Editing a minibinder against a Photobacterium DUF600 protein

The target is a DUF600 domain-containing protein from Photobacterium kishitanii: METFEDIYQHIGQAMFNALPDEWDSAYFYISIKRIYPRACEYKESYFLKGVESDFSVDENDGDYGCTDTFFELYDLMQKDDSDVPWNKARFELKPDGSFDIQSKYDEDFAWLKSLNLRRKKIMIFMKVLILILSTRLKLGMVYQKILTAIG

The starting design is a 73-residue minibinder: MKTYKRKIEYIGGDDDAPYFALFEYVMLIKNPKDRAIVLIKGVLQVMAAIEKHAKEGLNGKKIKVTIKVKVKN

Here is the predicted structure of the unmutated complex.
């Protein structure tokens, strides 16, 4: 993607191709969690007669997709490596092909990132929780194996 | 019944990323009981996804994980 227009066209077309035959408005929300290595959280939804439903633009792992296009948008807007042009974006699509894109810098997420000590404690907590849950799963599998052998 | 659903995308091998993204999502959940349930079940779903994708040799590649947890009201 080389221009803003190319980026918006790709996002809109990808959403249009994945949407059902009938819908009133569609949305792609993205929140960037890390630039290097890349990580993001995202959600696709559409409305039909006031009812929100989920849809999926991309299903294949590894393939270039709509999230990659949003990271290209980020790169195009970024003035230098220290610049953070946005951390949240929303693309809105209408059936007639018109669209609106909004981006913002959510200060609450930026503030959390700046608290390196709290982030380190959170990661330690998550790693301990993962270890506990992983150990219990392995013990459960061993117990089932023993039960089957006795059986 | 309430459903908590989010999609996470990260690069294979960077296994801290999906757990951190899950935690940030969970912290937005206002109901403390739901928060605890979504955290525990979400960690299990992320762990399973990481193990599956490691067996598939997806290190260095883009990986998508869908977290979906239903909680009884």
């Amino acid at each position: 993607m080389e221009t803003f227009e190319d980026i918006y066209q790709h996002i809109g077309q990808a959403m249009f191709n994945a949407l059902p035959d009938e819908w009133d408005s569609a949305y792609f929300y993205i929140s960037i969690k890390r630039i290097y290595p890349r990580a993001c959280e995202y959600k696709e939804s559409y409305f039909l007669k006031g009812v929100e439903s989920d849809f999926s633009v991309d299903e294949n792992d590894g393939d270039y997709g709509c999230t990659d296009t949003f990271f290209e948008l980020y790169d195009l807007m970024q003035k230098d490596d220290s610049d953070v042009p946005w951390n949240k974006a929303r693309f809105e699509l209408k059936p007639d092909g018109s669209f609106d894109i909004q981006s913002k810098y959510d200060e609450d997420f930026a503030w959390l990132k700046s608290l390196n000590l709290r982030r380190k404690k959170i990661m330690i907590f998550m790693k301990v929780l993962i270890l506990i849950l992983s150990t219990r799963l392995k013990l459960g599998m061993v117990y089932q194996k023993i039960l089957t052998a006795i059986g | 019944m309430k459903t908590y659903k989010r999609k996470i995308e990260y690069i294979g091998g960077d296994d801290d990323a999906p757990y951190f993204a899950l935690f940030e999502y969970v912290m937005l959940i206002k109901n403390p009981k739901d928060r605890a349930i979504v955290l525990i079940k979400g960690v299990l779903q992320v762990m399973a996804a990481i193990e599956k994708h490691a067996k598939e040799g997806l290190n260095g590649k883009k990986i998508k994980v869908t977290i979906k947890v239903k909680v009884k009201n």

The site has two parts. The binder's first strand pairs with a target strand around Cys40 and Tyr42, amid many charged side chains, while its helices rest on a greasier helical patch that includes target Met123, Met126 and Leu133. All structures and binding outcomes here are computed predictions, not measurements. Each round edits the best design so far, and only improvements carry forward.

Round 1 makes E9V in the first strand. Binder Glu9 forms a salt bridge with target Arg38 and hydrogen bonds with Thr67 and the Cys40 backbone. In this variant, predicted binding is far weaker than at the start. No reliable pose emerges, possibly because valine cannot replace the side chain's polar bonds.

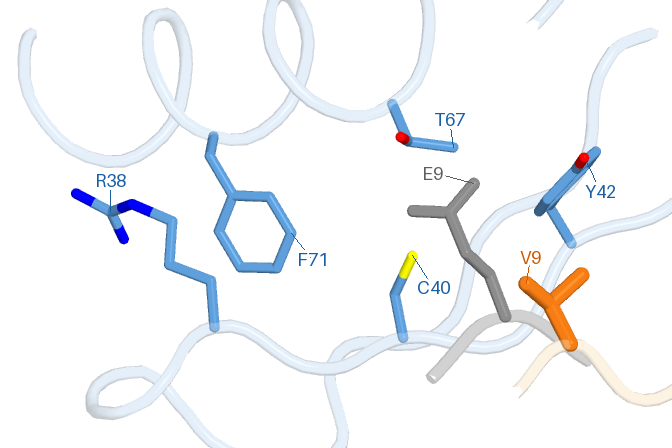
E9V near target Arg38, Cys40 and Thr67, with the old side chain gray, the new one orange and target residues blue. The close-ups each come from a single predicted structure, whose polar contacts are dashed; a bond that most other predictions lack is treated as absent in the text.

Round 2 tries R6F/E9D/K64E. Besides Glu9, this replaces binder Arg6, paired with target Glu41, and second-strand Lys64, bonded to the backbone of target Asp58. If you make these edits, predicted binding goes down. The pose is uncertain, and any of the disturbed polar contacts could be responsible.

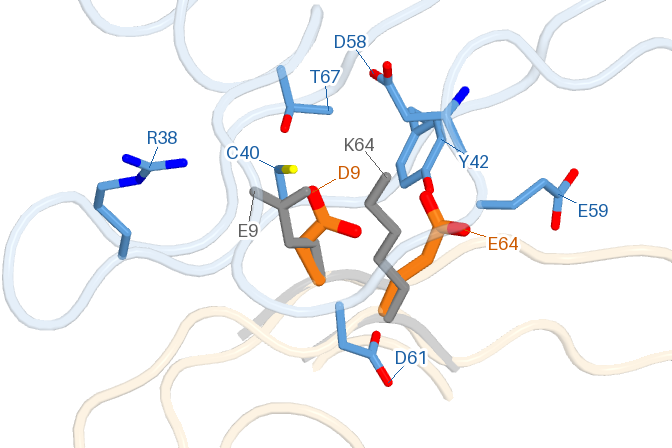
E9D and K64E overlaid on the earlier pose, near target Arg38, Asp58 and Thr67.

Round 3 makes F20I in the first helix, where binder Phe20 rests against target Arg119 and Met123. With this edit, the modeled association improves, so it is kept. Isoleucine touches the same residues, while binder Lys7 gains a salt bridge to target Asp58. The local contacts don't explain the gain.

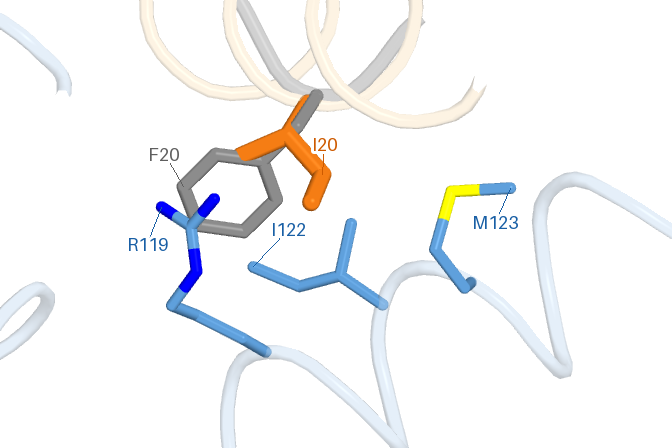
F20I beside target Arg119, Ile122 and Met123.

Round 4 tries D16N, at a first-helix aspartate lying against target Met123. Given this edit, the binder is expected to bind worse. Asparagine keeps the contact but lacks the negative charge, which may suit a target helix rich in lysine and arginine.

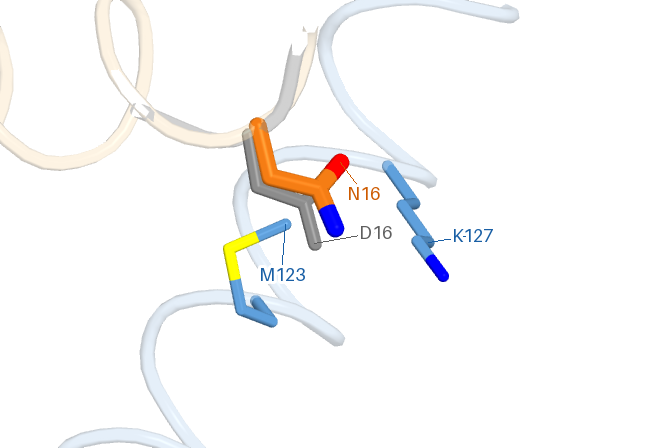
D16N beside target Met123 and Lys127.

Round 5 makes Y10M, where the binder's first-strand tyrosine only grazes target Arg38 and Ala39. In this variant, predicted binding is weaker than in the best design so far. Methionine settles against target Ala39, but binder Arg6 and Asp14 lose packing on target Lys43 and Pro37, which may outweigh that gain.

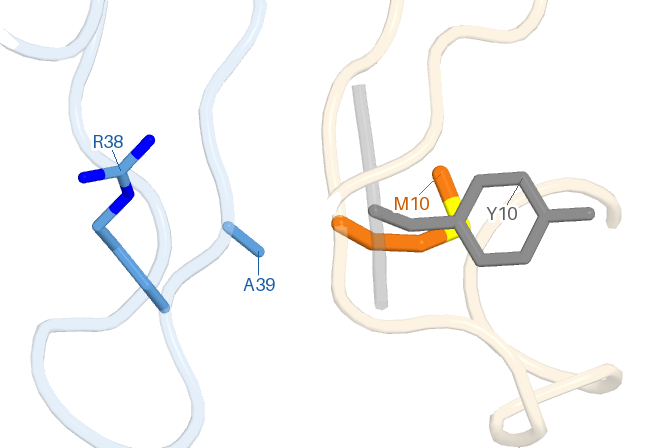
Y10M beside target Arg38 and Ala39.

Round 6 tries I20F/E24L/Y25F in the first helix. Binder Ile20 touches target Arg119 and Met123, Glu24 pairs with target Lys33 and touches Leu112, and Tyr25 brushes target Glu41. If you make these edits, computed binding goes up, and all three carry forward.

The pose shifts. The restored Phe20 meets target Lys33, Pro37 and Ile122, Phe25 rests on target Glu41, and Leu24 nestles among target residues including Ile32, Phe109 and Leu112. Leucine plausibly suits those greasy neighbors better than glutamate, though no edit can be credited alone.

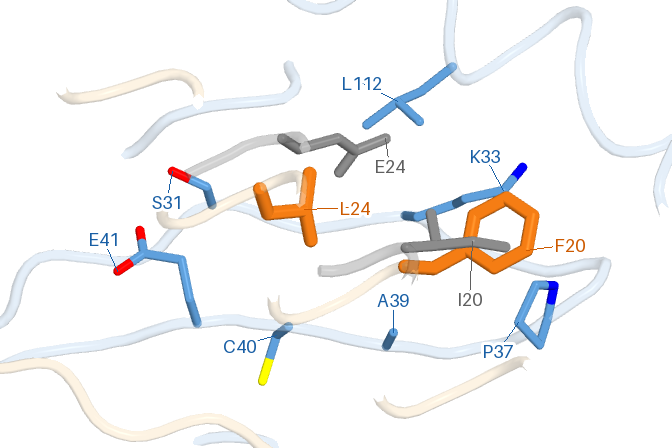
E24L and I20F near target Ser31, Lys33, Pro37 and Leu112, with the old binder overlaid on the new pose.

Round 7 makes N31D, in a binder loop with no lasting target contact. With this edit, the predicted association seems to hold. Aspartate also stays clear of the target, probably explaining why it matters so little, and the edit is not kept.

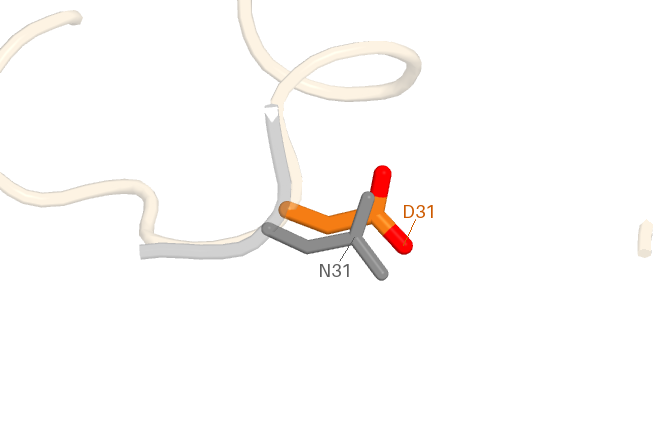
N31D, with no target residue close enough to draw.

Round 8 tries D16E/F25Q, at first-helix residues touching target Met123 and Glu41, respectively. Given these edits, the binder is predicted to bind far worse. Both contacts survive, and glutamine adds a hydrogen bond to target Glu41, but the pose shifts and binder Lys7 loses its bridge to target Asp58. The new bond apparently cannot offset the rearrangement.

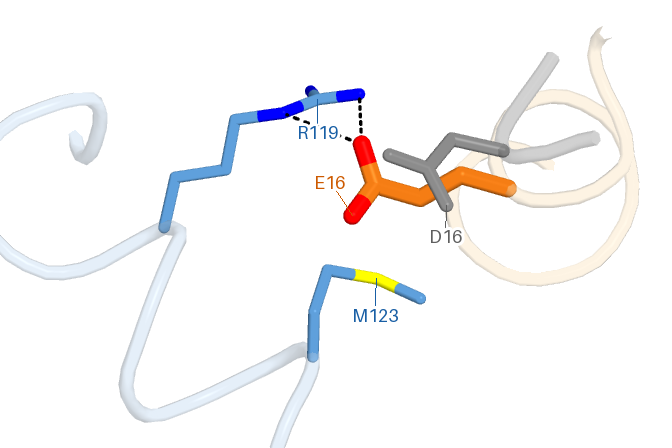
D16E beside target Arg119 and Met123.

Round 9 makes Y19M/K30A/K62Y. The binder's first-helix Tyr19 leans on target Met126, while its loop Lys30 and second-strand Lys62 pair with target Asp108 and Asp68. In this variant, modeled binding is much weaker, with no dependable pose. Removing lysines that face acidic residues is a plausible cause, though losing the tyrosine ring may also matter.

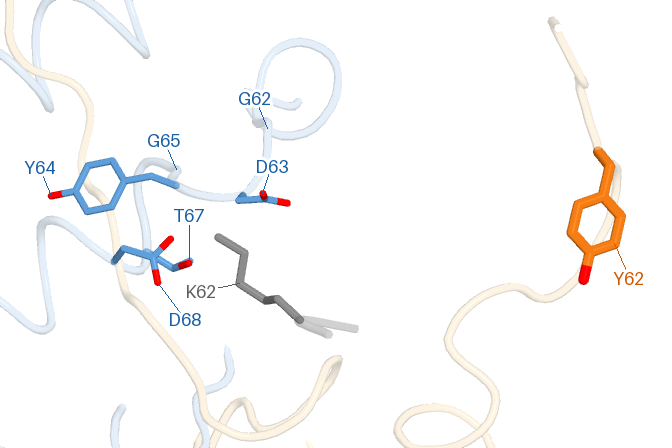
K62Y overlaid on the earlier pose, near target Asp63, Tyr64 and Asp68.

Round 10 tries K7I/K33Y/K64W. In the first strand, binder Lys7 bridges to target Glu44 and Asp58 and hydrogen bonds with Ser56 and the Tyr42 backbone. Binder Lys64 pairs with target Asp58 and Asp61, while the binder's second-helix Lys33 has no regular partner. If you make these edits, predicted binding drops sharply. The binder adopts a different pose in which none of the new residues holds a contact, suggesting that Lys7, Lys64 or both help position it.

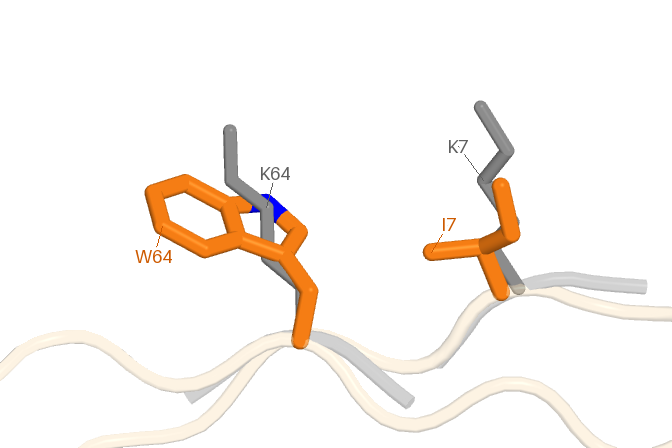
K7I and K64W, with the old binder overlaid on the new pose and no target residue near enough to draw.

Round 11 makes R6K/K7Y/Y10F in the first strand. Alongside Lys7 and its polar network, binder Arg6 contacts target Glu41 and Lys43, and Tyr10 skims target Arg38. With these edits, the modeled association deteriorates greatly. Lys6 keeps the bridge to target Glu41 and Phe10 finds target Tyr36, but Tyr7 pairs with the backbone of target Cys40 instead of Tyr42. The strand appears to have slipped out of register.

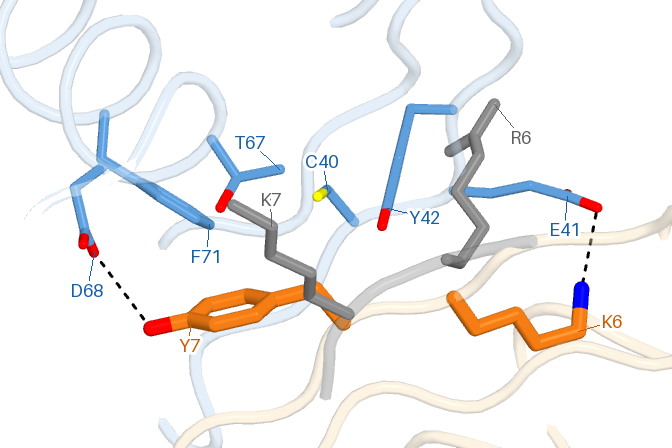
K7Y and R6K near target Cys40, Glu41 and Asp68, with the old binder overlaid on the new pose.

Round 12 tries R6E/F23M/M27W. Binder Arg6 pairs with target Glu41. In the first helix, Phe23 touches target Leu112 and Ile150, and Met27 a patch around target Phe109. Given these edits, the binder is expected to bind much worse. In the shifted pose, Glu6 faces the like charge of target Glu41, and neither new helix residue keeps a stable contact. Repulsion and lost packing probably both contribute.

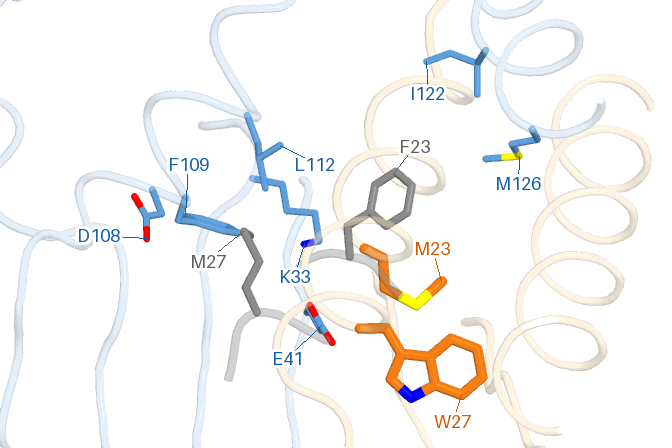
F23M and M27W with target Asp108, Phe109 and Leu112.

Round 13 makes I8M, at a first-strand residue in only glancing contact with target Cys40, Glu41 and Tyr42. In this variant, predicted binding is far weaker. Methionine touches them just as lightly, yet the pose shifts. Its contacts don't explain the loss, although branched isoleucine may support the strand's shape better.

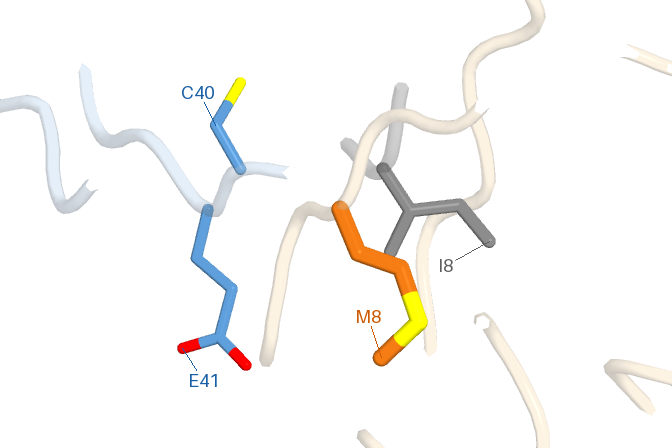
I8M beside target Cys40 and Glu41.

Round 14 tries K7A alone, at the binder lysine that engages target Tyr42, Glu44, Ser56 and Asp58. If you make this edit, computed binding falls steeply, and no convincing pose remains. Alanine could still form backbone bonds, so the long, charged side chain is probably what matters.

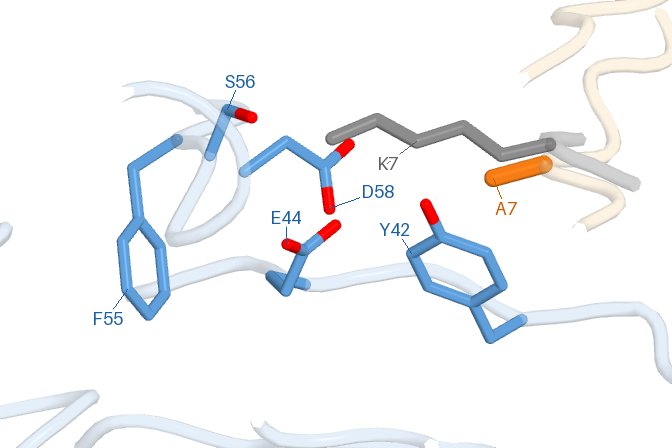
K7A overlaid on the earlier pose, near target Tyr42, Glu44, Ser56 and Asp58.

Round 15 makes I11Y/I40T. The binder's first-strand Ile11 just reaches target Arg38, and its second-helix Ile40 rests on target Leu133. With these edits, the predicted association improves, and both are kept.

Tyr11 now lies against target Arg38, while Thr40 only brushes target Met126 and Ile130. The pose shifts, giving binder Asp15 and Asp16 salt bridges to target Arg119 and Arg118. Aromatic rings often sit well against arginine, but the smaller threonine could equally be what lets the binder resettle.

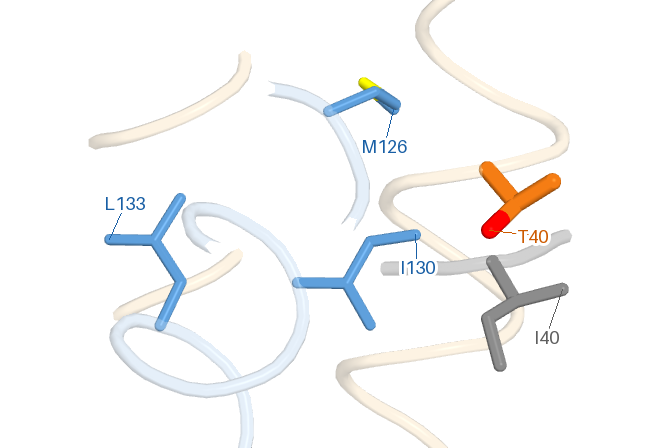
I40T beside target Met126, Ile130 and Leu133.

Round 16 tries D14M/F20M/P32T. The binder's loop Asp14 touches target Pro37, its Phe20 now meets target Lys33, Leu112 and Lys113, and its second-helix Pro32 grazes target Ser134. Given these edits, the binder is predicted to bind far worse. Met14 keeps its partner as the pose moves, but Met20 scarcely reaches target Met123 and Thr32 has no lasting contact. Lost packing at position 20 is one likely contributor.

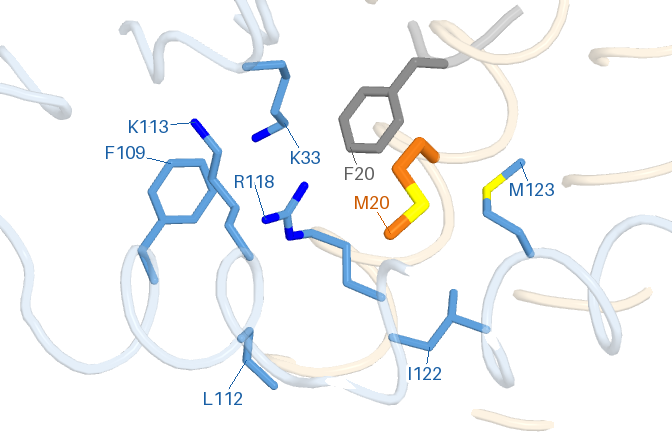
F20M with target Lys33, Leu112, Lys113 and Met123.

Round 17 makes E9D/L24Q. Binder Glu9 bridges to target Arg38, and Leu24 sits against target Ser31, Ile32 and Phe109. In this variant, modeled binding is much weaker. Asp9 keeps the bonds to target Cys40 and Thr67 but loses the salt bridge, while Gln24 trades target Ser31 and Ile32 for Glu41. Aspartate may be too short, and glutamine too polar.

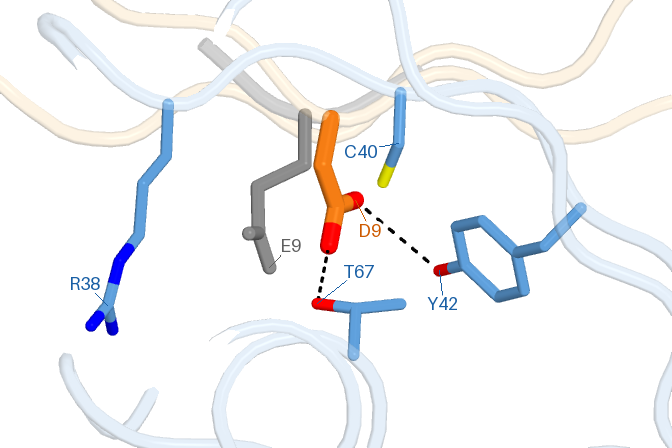
E9D beside target Arg38, Cys40, Tyr42 and Thr67.

Round 18 tries K7M/R35S/L39Y. Besides Lys7, this changes two second-helix residues: Arg35, bonded to the backbone of target Leu133 and Ser134, and Leu39, lodged against target Met126, Ile130 and Leu133. If you make these edits, predicted binding goes down sharply. In a shifted pose, Met7 retains only target Tyr42, Ser35 disengages, and Tyr39 loses target Leu133. Strand pairing seems insufficient without the side-chain contacts.

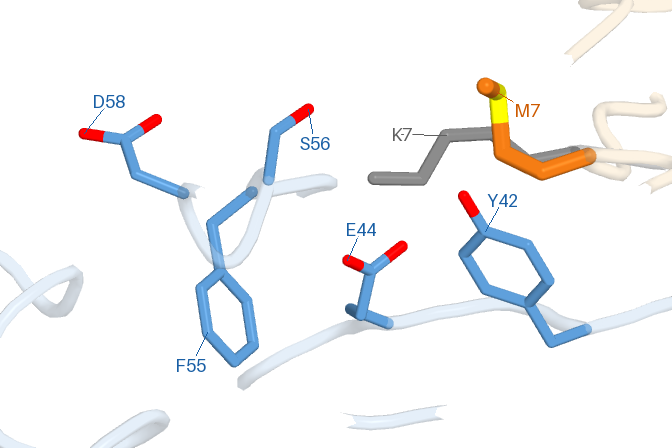
K7M beside target Tyr42, Glu44, Ser56 and Asp58.

Round 19 makes Y11I/F23P. Binder Tyr11 rests on target Arg38, and Phe23 sits among target Leu112, Leu117, Ile122 and Leu133. With these edits, the computed association deteriorates severely, leaving no trustworthy pose. Proline removes the ring and tends to break helices, making it the likelier culprit, though the edits are not separated.

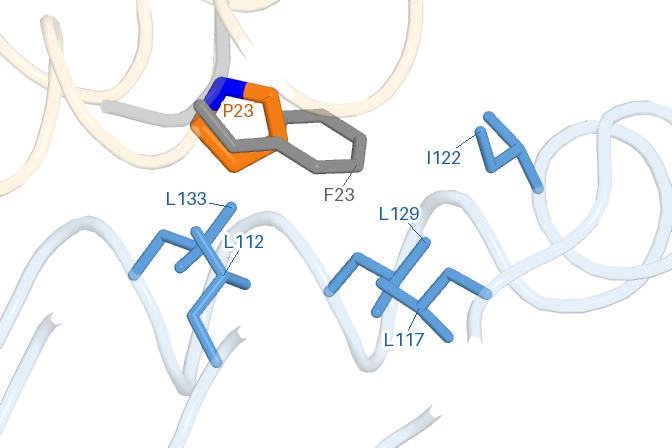
F23P overlaid on the earlier pose, near target Leu112, Leu117, Ile122 and Leu133.

The best design overall comes from round 15. It carries I11Y/E24L/Y25F/I40T, with position 20 back at phenylalanine, and is predicted to bind far better than the start through a confidently modeled interface.

Its sequence is: MKTYKRKIEYYGGDDDAPYFALFLFVMLIKNPKDRAIVLTKGVLQVMAAIEKHAKEGLNGKKIKVTIKVKVKN

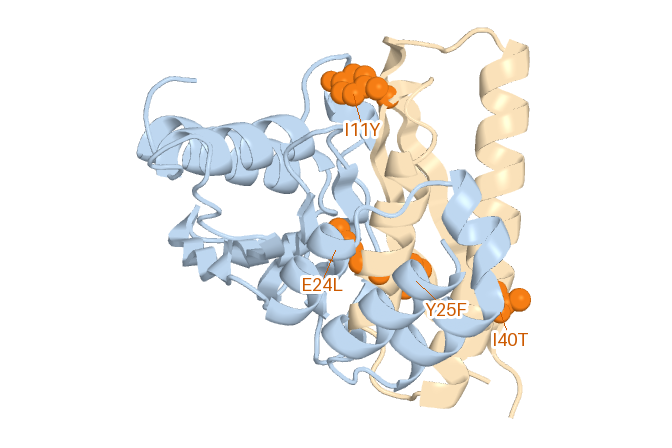
The final complex, with the target pale blue, the binder pale orange and side chains that differ from the start as orange spheres.

Against this target, the predictions favor a paired strand with long, charged side chains. The clearest cases are binder Lys7, facing target Glu44 and Asp58, and binder Glu9, facing target Arg38. Single edits also favor binder Ile8 and Tyr10 over methionine, and Asp16 over asparagine. Combined edits suggest keeping binder Arg6, Lys62 and Lys64 positive, opposite the target's acidic residues.

Elsewhere, the predictions mostly favor hydrophobic packing, though the evidence comes largely from grouped edits. On the binder, that means rings at positions 11, 23 and 25, leucine at 24 and 39, methionine at 27, and phenylalanine or isoleucine at 20, depending on its neighbors. They argue against uncharged residues at 7, shorter ones at 9, an acid at 6, glutamine at 24 or 25, and proline within the first helix.